Target, a NifU family protein from Actinomycetes (possibly a single domain of it): MSEHEAEINEVVGAMNELVARDGGKVSVLGYEEAAARLQLDYDTGRNAECETCLITPDTLRDFVKEGLRSRGVAVADVVVHPS

Starting nanobody, numbered sequentially along the chain: QVQLQESGGGLVQAGGSLRLSCAASGNTISIVDMGWYRQAPGKERELVASIAMNGRPEYADSVKGRFTISRDNAKNTVYLQMNSLKPEDTAVYYCAAIDVFKSKKLDMSEENISYWGQGTQVTVSS

Co-folded model of the target and the binder:
Amino acid sequence: MSEHEAEINEVVGAMNELVARDGGKVSVLGYEEAAARLQLDYDTGRNAECETCLITPDTLRDFVKEGLRSRGVAVADVVVHPS
Amino acid sequence: QVQLQESGGGLVQAGGSLRLSCAASGNTISIVDMGWYRQAPGKERELVASIAMNGRPEYADSVKGRFTISRDNAKNTVYLQMNSLKPEDTAVYYCAAIDVFKSKKLDMSEENISYWGQGTQVTVSS
């Protein structure tokens, strides 16, 4: 549960700065240590004024994997659950 | 690391047009905002235009209606179309980019820029 917690929080914090520009929010649902799988909830803020301004769940997954990798954390998967 | 390479600068007469390009290469996955700064001799460097990865542009008041910023995310390239150029636009133009994981804030203020290009000279003769 707490493995890589600091790095995950830092990366999710950066994602929240990014998606907040479009009214979105990212939350950690959990981290499965044995599977090295991070589960995220992404409220996209789809009802914002500009549909083309939306960061997609796939883009968010790629950002998070890169942010963790750059902090020395290699996860097997990041699963983004849109809400 | 990321490298930014500008092109398209040069000498042009007042009223003319130029199109600047800036290609990002290297590990570009974390690049979110890109833009252009300029610095004229004896003046402070100023933000000219910026564009978020979703395509939302912003402009300095001095260039609104004359300059258009755009980006091609597939090519990791940002463009600045400069029309109706004036001698006051003479400056070195610098490409700038923000890495979402290296910046404390996601705004194009100079202190938040993660990567700078080498600069390209634009000279507008009267």
């Amino acid at each position: 549960m707490s493995e890589h917690e600091a790095e995950i929080n830092e990366v999710v914090g950066a994602m929240n700065e990014l998606v907040a520009r479009d009214g979105g929010k990212v939350s950690v649902l959990g981290y499965e240590e044995a599977a090295a799988r991070l589960q995220l909830d992404y409220d996209t803020g789809r009802n914002a004024e500009c549909e083309t301004c939306l960061i997609t769940p796939d883009t968010l997954r790629d950002f998070v994997k890169e942010g963790l990798r750059s902090r020395g954390v290699a996860v097997a998967d990041v699963v983004v659950h849109p809400s | 690391q990321v490298q930014l390479q500008e092109s398209g600068g040069g000498l042009v007469q007042a009223g003319g047009s130029l199109r600047l390009s800036c290609a990002a290469s290297g590990n570009t996955i974390s690049i979110v905002d890109m833009g252009w700064y300029r610095q004229a001799p004896g003046k402070e460097r100023e933000l000219v235009a910026s564009i978020a990865m979703n395509g939302r542009p912003e402009y300095a008041d001095s260039v609104k209606g004359r300059f258009t910023i755009s980006r091609d995310n597939a090519k990791n390239t940002v463009y600045l179309q400069m029309n109706s150029l004036k001698p006051e636009d003479t400056a070195v133009y610098y490409c700038a980019a923000i890495d979402v994981f290296k910046s404390k804030k996601l705004d194009m203020s100079e202190e938040n820029i993660s990567y700078w290009g080498q600069g390209t000279q634009v000279t507008v003769s009267s």

The site spans a helical surface of the target, including V11, A14, M15, L18, F63 and G67, and the neighboring loop residues C50, C53, L54 and I55. The target's charged E17, R21, D22 and E66 also lie there. All structures and binding outcomes here come from a model's predictions, and none has been measured. Each step edits the working design, the best one so far, and is compared with it.

The first step is V32A in CDR1, where the valine rests against the target's L18 and F63. Computed binding goes down, and the edit is dropped. Alanine only grazes L18 and no longer reaches F63. The lost hydrophobic contact probably outweighs a new hydrogen bond from the binder's L106 backbone to target R21.

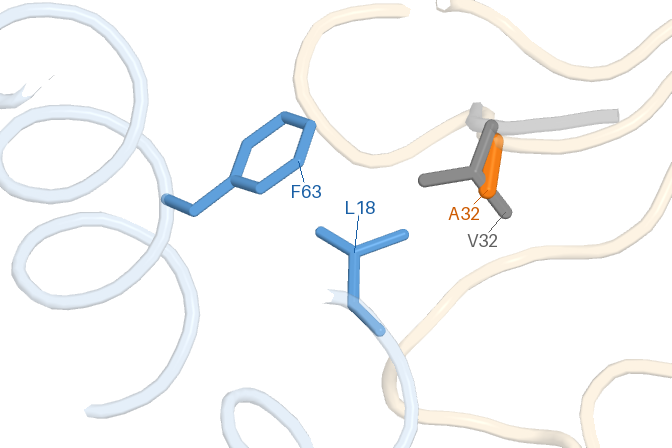
V32A beside L18 and F63, with the old side chain in gray, the new one in orange and target residues in blue. Only one of the repeated predictions is pictured each time, with dashes for its possible hydrogen bonds; a bond that most other predictions lack is treated as absent in the text.

F101Y changes a CDR3 ring that lies on the target's V11, A14, M15, F63 and G67. By the model, this variant is more likely to bind, and it becomes the working design. Tyrosine keeps that packing and adds a hydrogen bond to the backbone of target F63, which likely explains the gain.

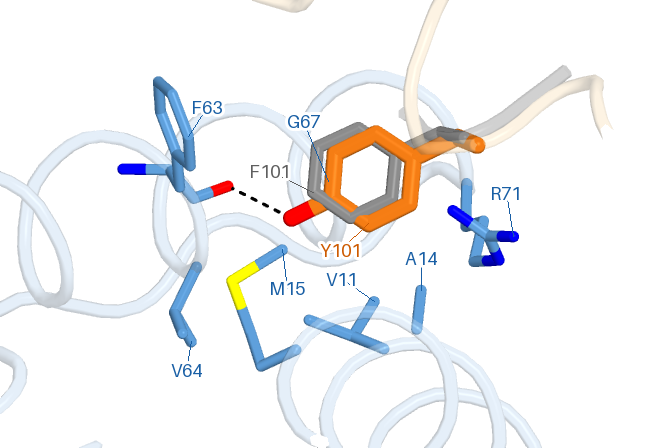
F101Y among the target's V11, A14, M15, F63 and G67.

Y101Q replaces that tyrosine, with its packing and backbone bond, by a flexible amide. Computed binding falls sharply, so Y101 stays. Glutamine still bonds to the target's F63 backbone and adds a bond to R71, but of the packing only G67 remains. Hydrogen bonds apparently cannot substitute for a ring on this nonpolar patch.

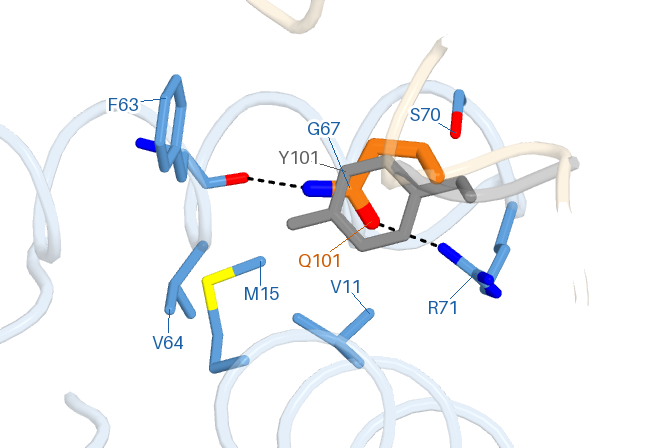
Y101Q with the target's V11, M15, F63, G67 and R71.

The next step combines N54Q in CDR2 with L106R in CDR3. N54 touches target C53, and L106 lies against target E17 and L18. The pair is far less likely to bind, by the model, and is discarded. Q54 gains hydrogen bonds to the target's D22 and L18 backbone and packs along C53 to I55, while R106 merely brushes E17 and R21. Losing the leucine's packing is a plausible cause, though neither edit is isolated.

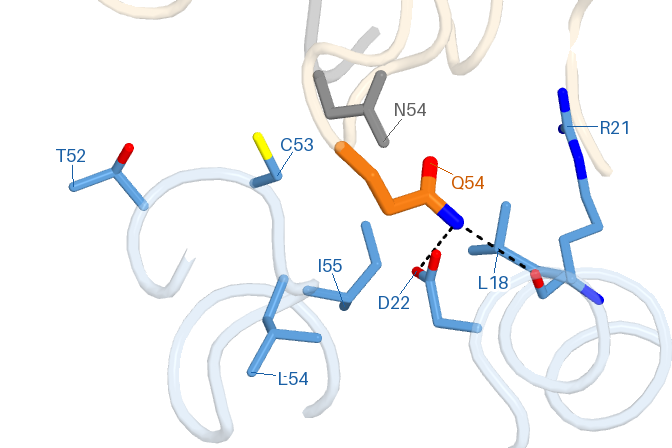
N54Q near the target's L18, D22, C53, L54 and I55.

M53I, N54H and S114A come together. In CDR2, M53 sits on target F63 and N54 on target C53, while S114 in CDR3 has no lasting contact. Computed binding goes up, and all three are carried forward. H54 packs along the target's C53, L54 and I55, forms a backbone hydrogen bond with C53 and also bonds to T59. I53 only skims target I55 and F63, and A114 stays clear. The histidine's wider contact may be responsible, but the credit belongs to the set.

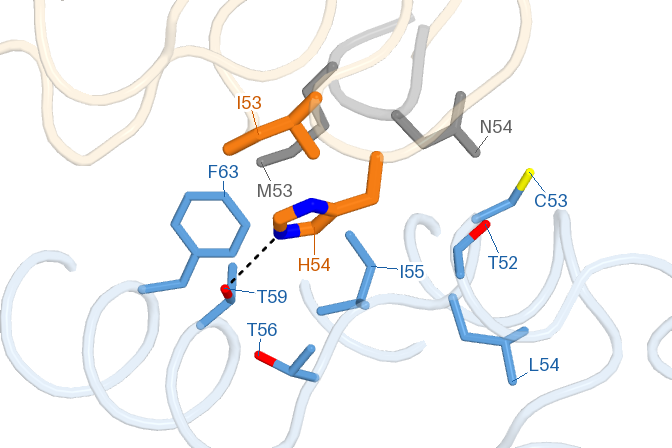
N54H and M53I beside the target's C53, L54, I55, T59 and F63.

I29A and A52D alter a CDR1 residue lying on target E66 and a CDR2 residue just within reach of target R21. The model rates binding as more likely, and both join the working design. The edited residues keep much the same contacts, but others shift. I53 settles onto target I55, H54 trades its bond to target T59 for a bond and packing with D22, and Y101 loses its packing on target F63. CDR2 may be better seated, though which edit matters is unclear.

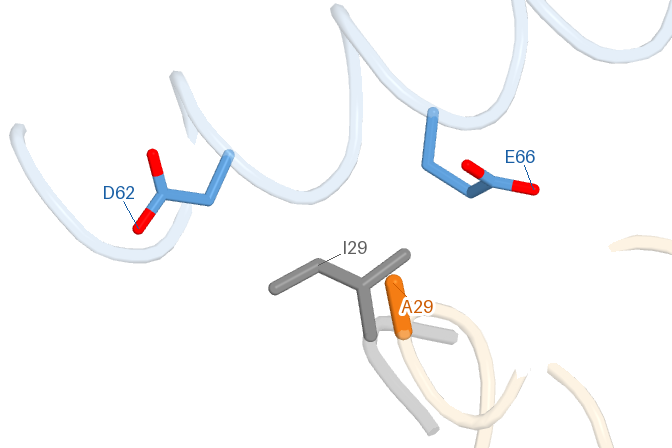
I29A near the target's D62 and E66.

I98N changes a CDR3 residue at the edge of contact with target R21. Computed binding is essentially unchanged, and I98 is retained. Asparagine makes no steady contact, while L106 gains packing on target R21 and V100 loses it on target L18. The isoleucine seems to contribute little directly.

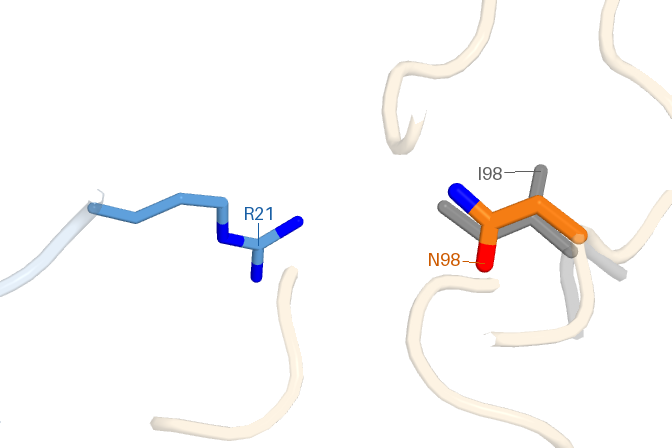
I98N next to the target's R21.

D33I and R56I replace two charged residues. D33 in CDR1 forms a salt bridge with target R21, and R56 in CDR2 lies along target C50 and C53. Computed binding drops steeply, and the pair is rejected. The model cannot place this variant with confidence, so there are no new contacts to read. Isoleucine cannot form the salt bridge and is much shorter than arginine, and either loss could matter.

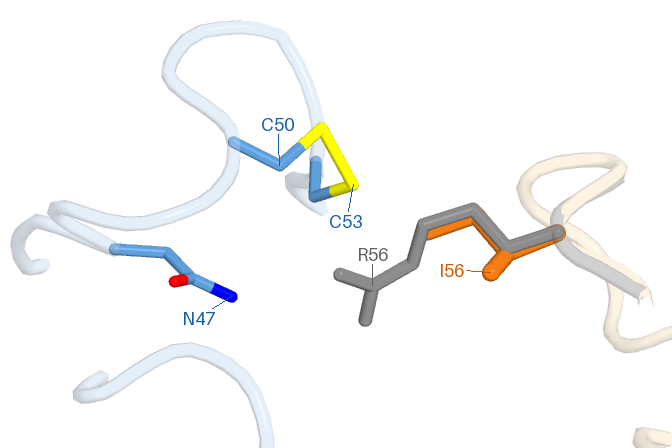
R56I, overlaid on the earlier design's pose, with the target's N47, C50 and C53.

D52W, R56L and Y101W form one step. D52 grazes target R21, R56 touches target C50 and C53, and Y101 covers the nonpolar patch and bonds to the target's F63 backbone. By the model, binding becomes much less likely, and none is kept. W101 preserves the bond and extends the packing, W52 reaches the target's L18, L54 and I55, and L56 moves to target L54. However, the D33 salt bridge and the H54 bond to target D22 disappear. The added bulk may push the binder off its polar contacts.

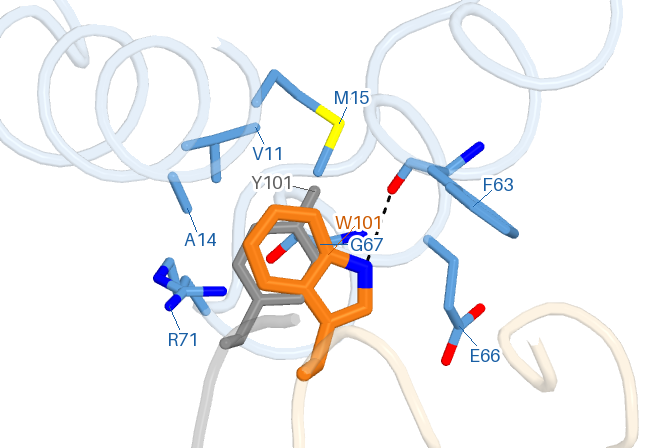
Y101W against the target's V11, A14, M15, F63, G67 and R71.

H54R swaps out the histidine that bonds to target D22 and packs along C53 to I55. Computed binding goes down a long way, leaving H54 in place. Despite its positive charge, arginine does not pair with target D22, and it only bonds to the C53 backbone and touches L54. The binder's I53 and R56 also lose packing on the target loop, suggesting that the compact ring fits where a long chain does not.

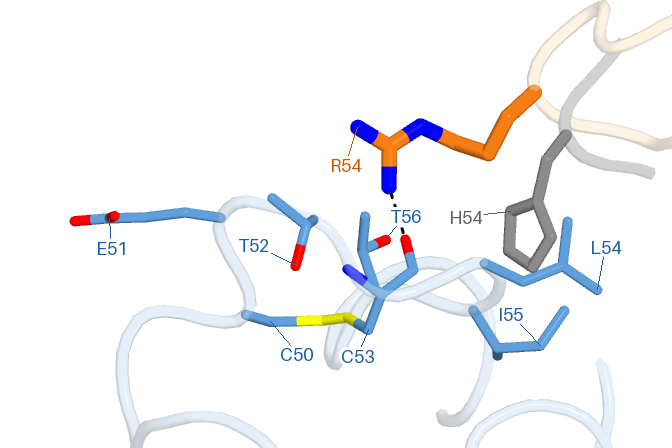
H54R along the target loop, including C50, C53, L54 and I55.

D52S and R56Y revisit the light contact with target R21 and the packing on target C50 and C53. The model finds this variant less likely to bind, and it is set aside. Y56 still covers both cysteines, but S52 has no steady contact, H54 leaves target D22 and I53 leaves target I55. Those contacts arrived in the step that introduced D52, so the aspartate may help position CDR2.

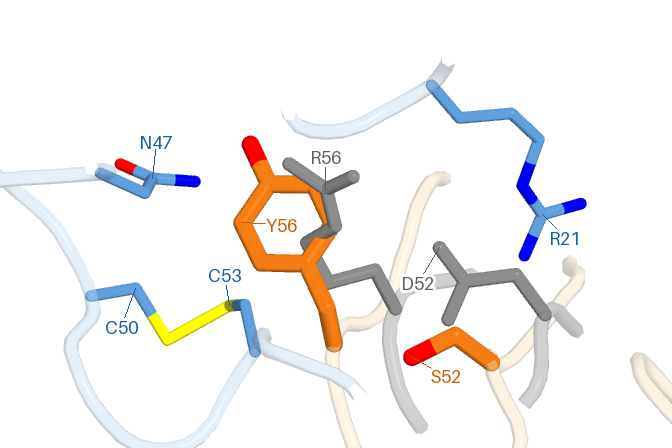
R56Y and D52S with the target's R21, N47, C50 and C53.

L106V shortens a residue that packs on target E17 and L18 and bonds through its backbone to R21. There is a large fall in computed binding, so leucine stays. Valine keeps the E17 and R21 contacts but misses L18, and the binder's R56 comes off the target cysteines. Leucine's reach to L18 probably matters, which also fits the earlier L106R.

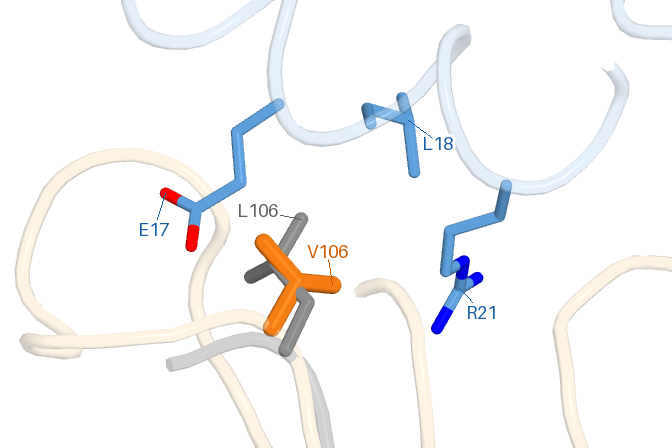
L106V beside the target's E17, L18 and R21.

Y101F removes the hydroxyl from the ring that bonds to the target's F63 backbone. Computed binding declines, and tyrosine is retained. The packing survives but the bond is gone, which supports the earlier inference that the hydroxyl is useful.

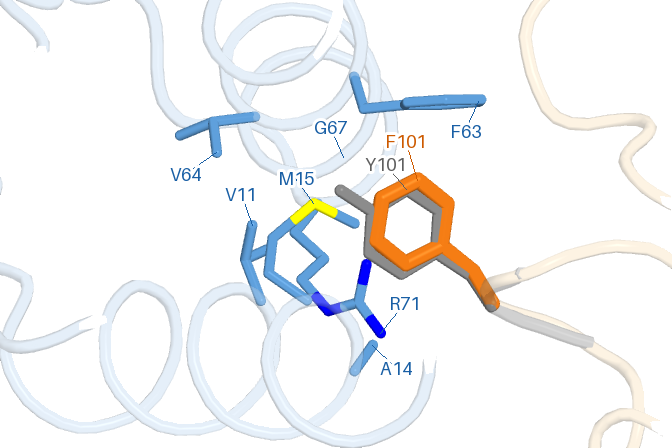
Y101F among the target's V11, A14, M15, F63 and G67.

R56N, I98L and L106F change residues that respectively touch the target's cysteines, skim its R21, and rest on its E17 and L18. The trio is much less likely to bind, by the model, and is dropped. No reliable placement emerges, so contacts cannot explain the result or single out an edit.

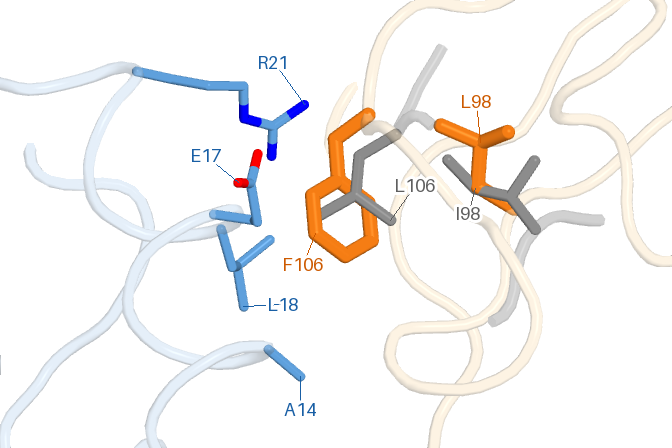
L106F and I98L near the target's A14, E17, L18 and R21.

I98R returns to the isoleucine that just reaches target R21. Computed binding goes down markedly, and the edit is not kept. R98 puts a positive charge close to that arginine, while H54 loses target D22 and R56 loses target C50. Since neutral asparagine is tolerated here, repulsion is the likely cause.

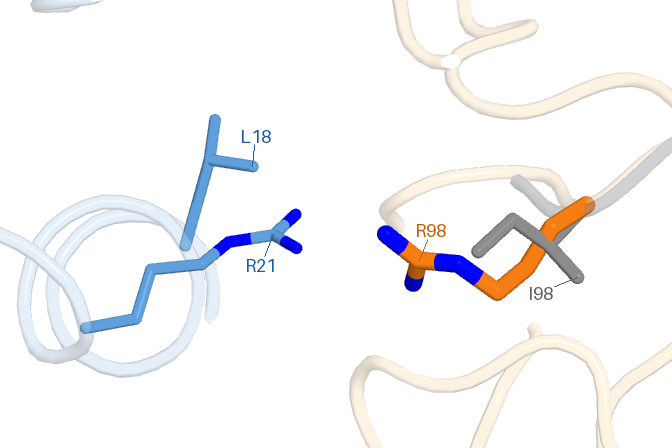
I98R with the target's L18 and R21.

N27T and D52S alter a CDR1 asparagine that hydrogen-bonds to target E66 and the aspartate near target R21. The model makes binding less likely, and the working design stands. T27 has no lasting contact, S52 still grazes R21, and R56 slips off the target cysteines. The lost bond may contribute, but both variants carrying D52S fare worse, so N27T cannot take the blame alone.

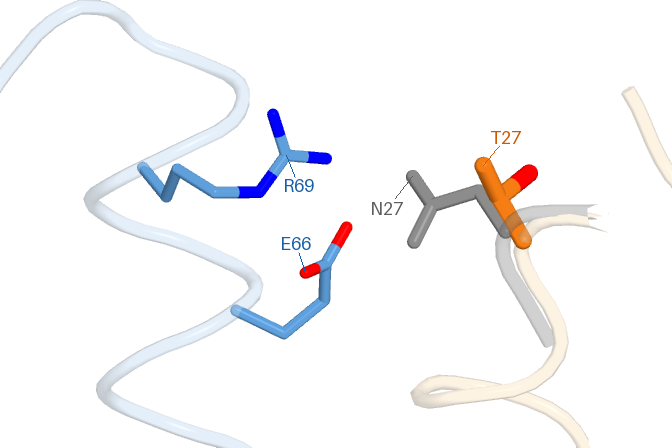
N27T near the target's E66 and R69.

S30G and V32I both fall in CDR1, where S30 lightly touches target F63 and E66 and V32 packs on target L18 and F63. Computed binding is far lower, and neither is adopted. I32 keeps the valine's partners, but G30 loses contact, N27 loses its bond to target E66, and H54 loses packing on target D22. Glycine's flexibility or isoleucine's extra bulk could be unsettling the loop.

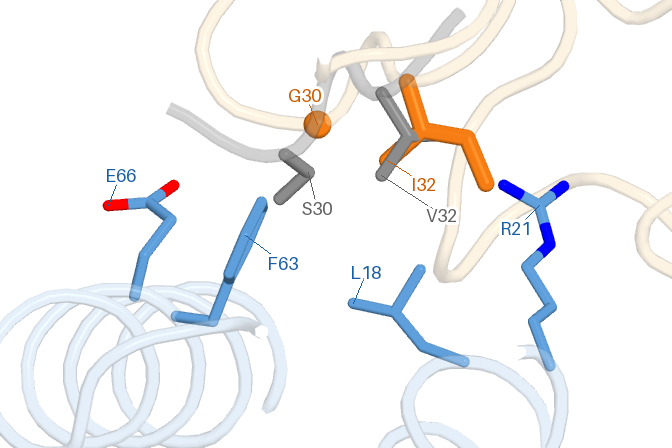
V32I and S30G with the target's L18, R21, F63 and E66.

The best design overall carries I29A, A52D, M53I, N54H, F101Y and S114A. By the model, it is far more likely to bind than the starting nanobody, and its interface is predicted with confidence.

Final sequence: QVQLQESGGGLVQAGGSLRLSCAASGNTASIVDMGWYRQAPGKERELVASIDIHGRPEYADSVKGRFTISRDNAKNTVYLQMNSLKPEDTAVYYCAAIDVYKSKKLDMSEENIAYWGQGTQVTVSS

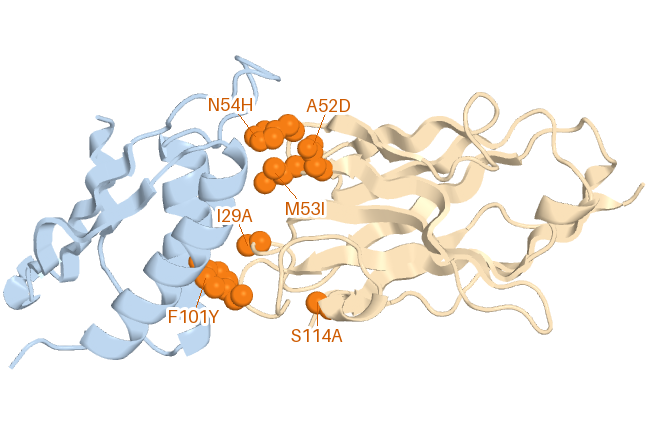
The final complex, with the target in pale blue, the binder in pale orange and side chains that differ from the start as orange spheres.

The predictions favor a binder that covers this target's nonpolar helical surface with closely fitting side chains. Position 101 wants an aromatic ring, preferably tyrosine for its bond to the target's F63 backbone, with V100 packing alongside. Valine at 32 and leucine at 106 both reach target L18, and shortening either lowers computed binding. In CDR2, the favored arrangement has H54 between target D22 and the C53 to I55 loop, I53 on target I55 and F63, R56 on the cysteines and aspartate at 52. The D33 salt bridge to target R21 and the N27 bond to target E66 look worth keeping, although neither is changed alone. The predictions weigh against arginine at 54, a positive charge at 98 beside target R21, and extra contacts that come at the cost of the existing packing or polar pairs.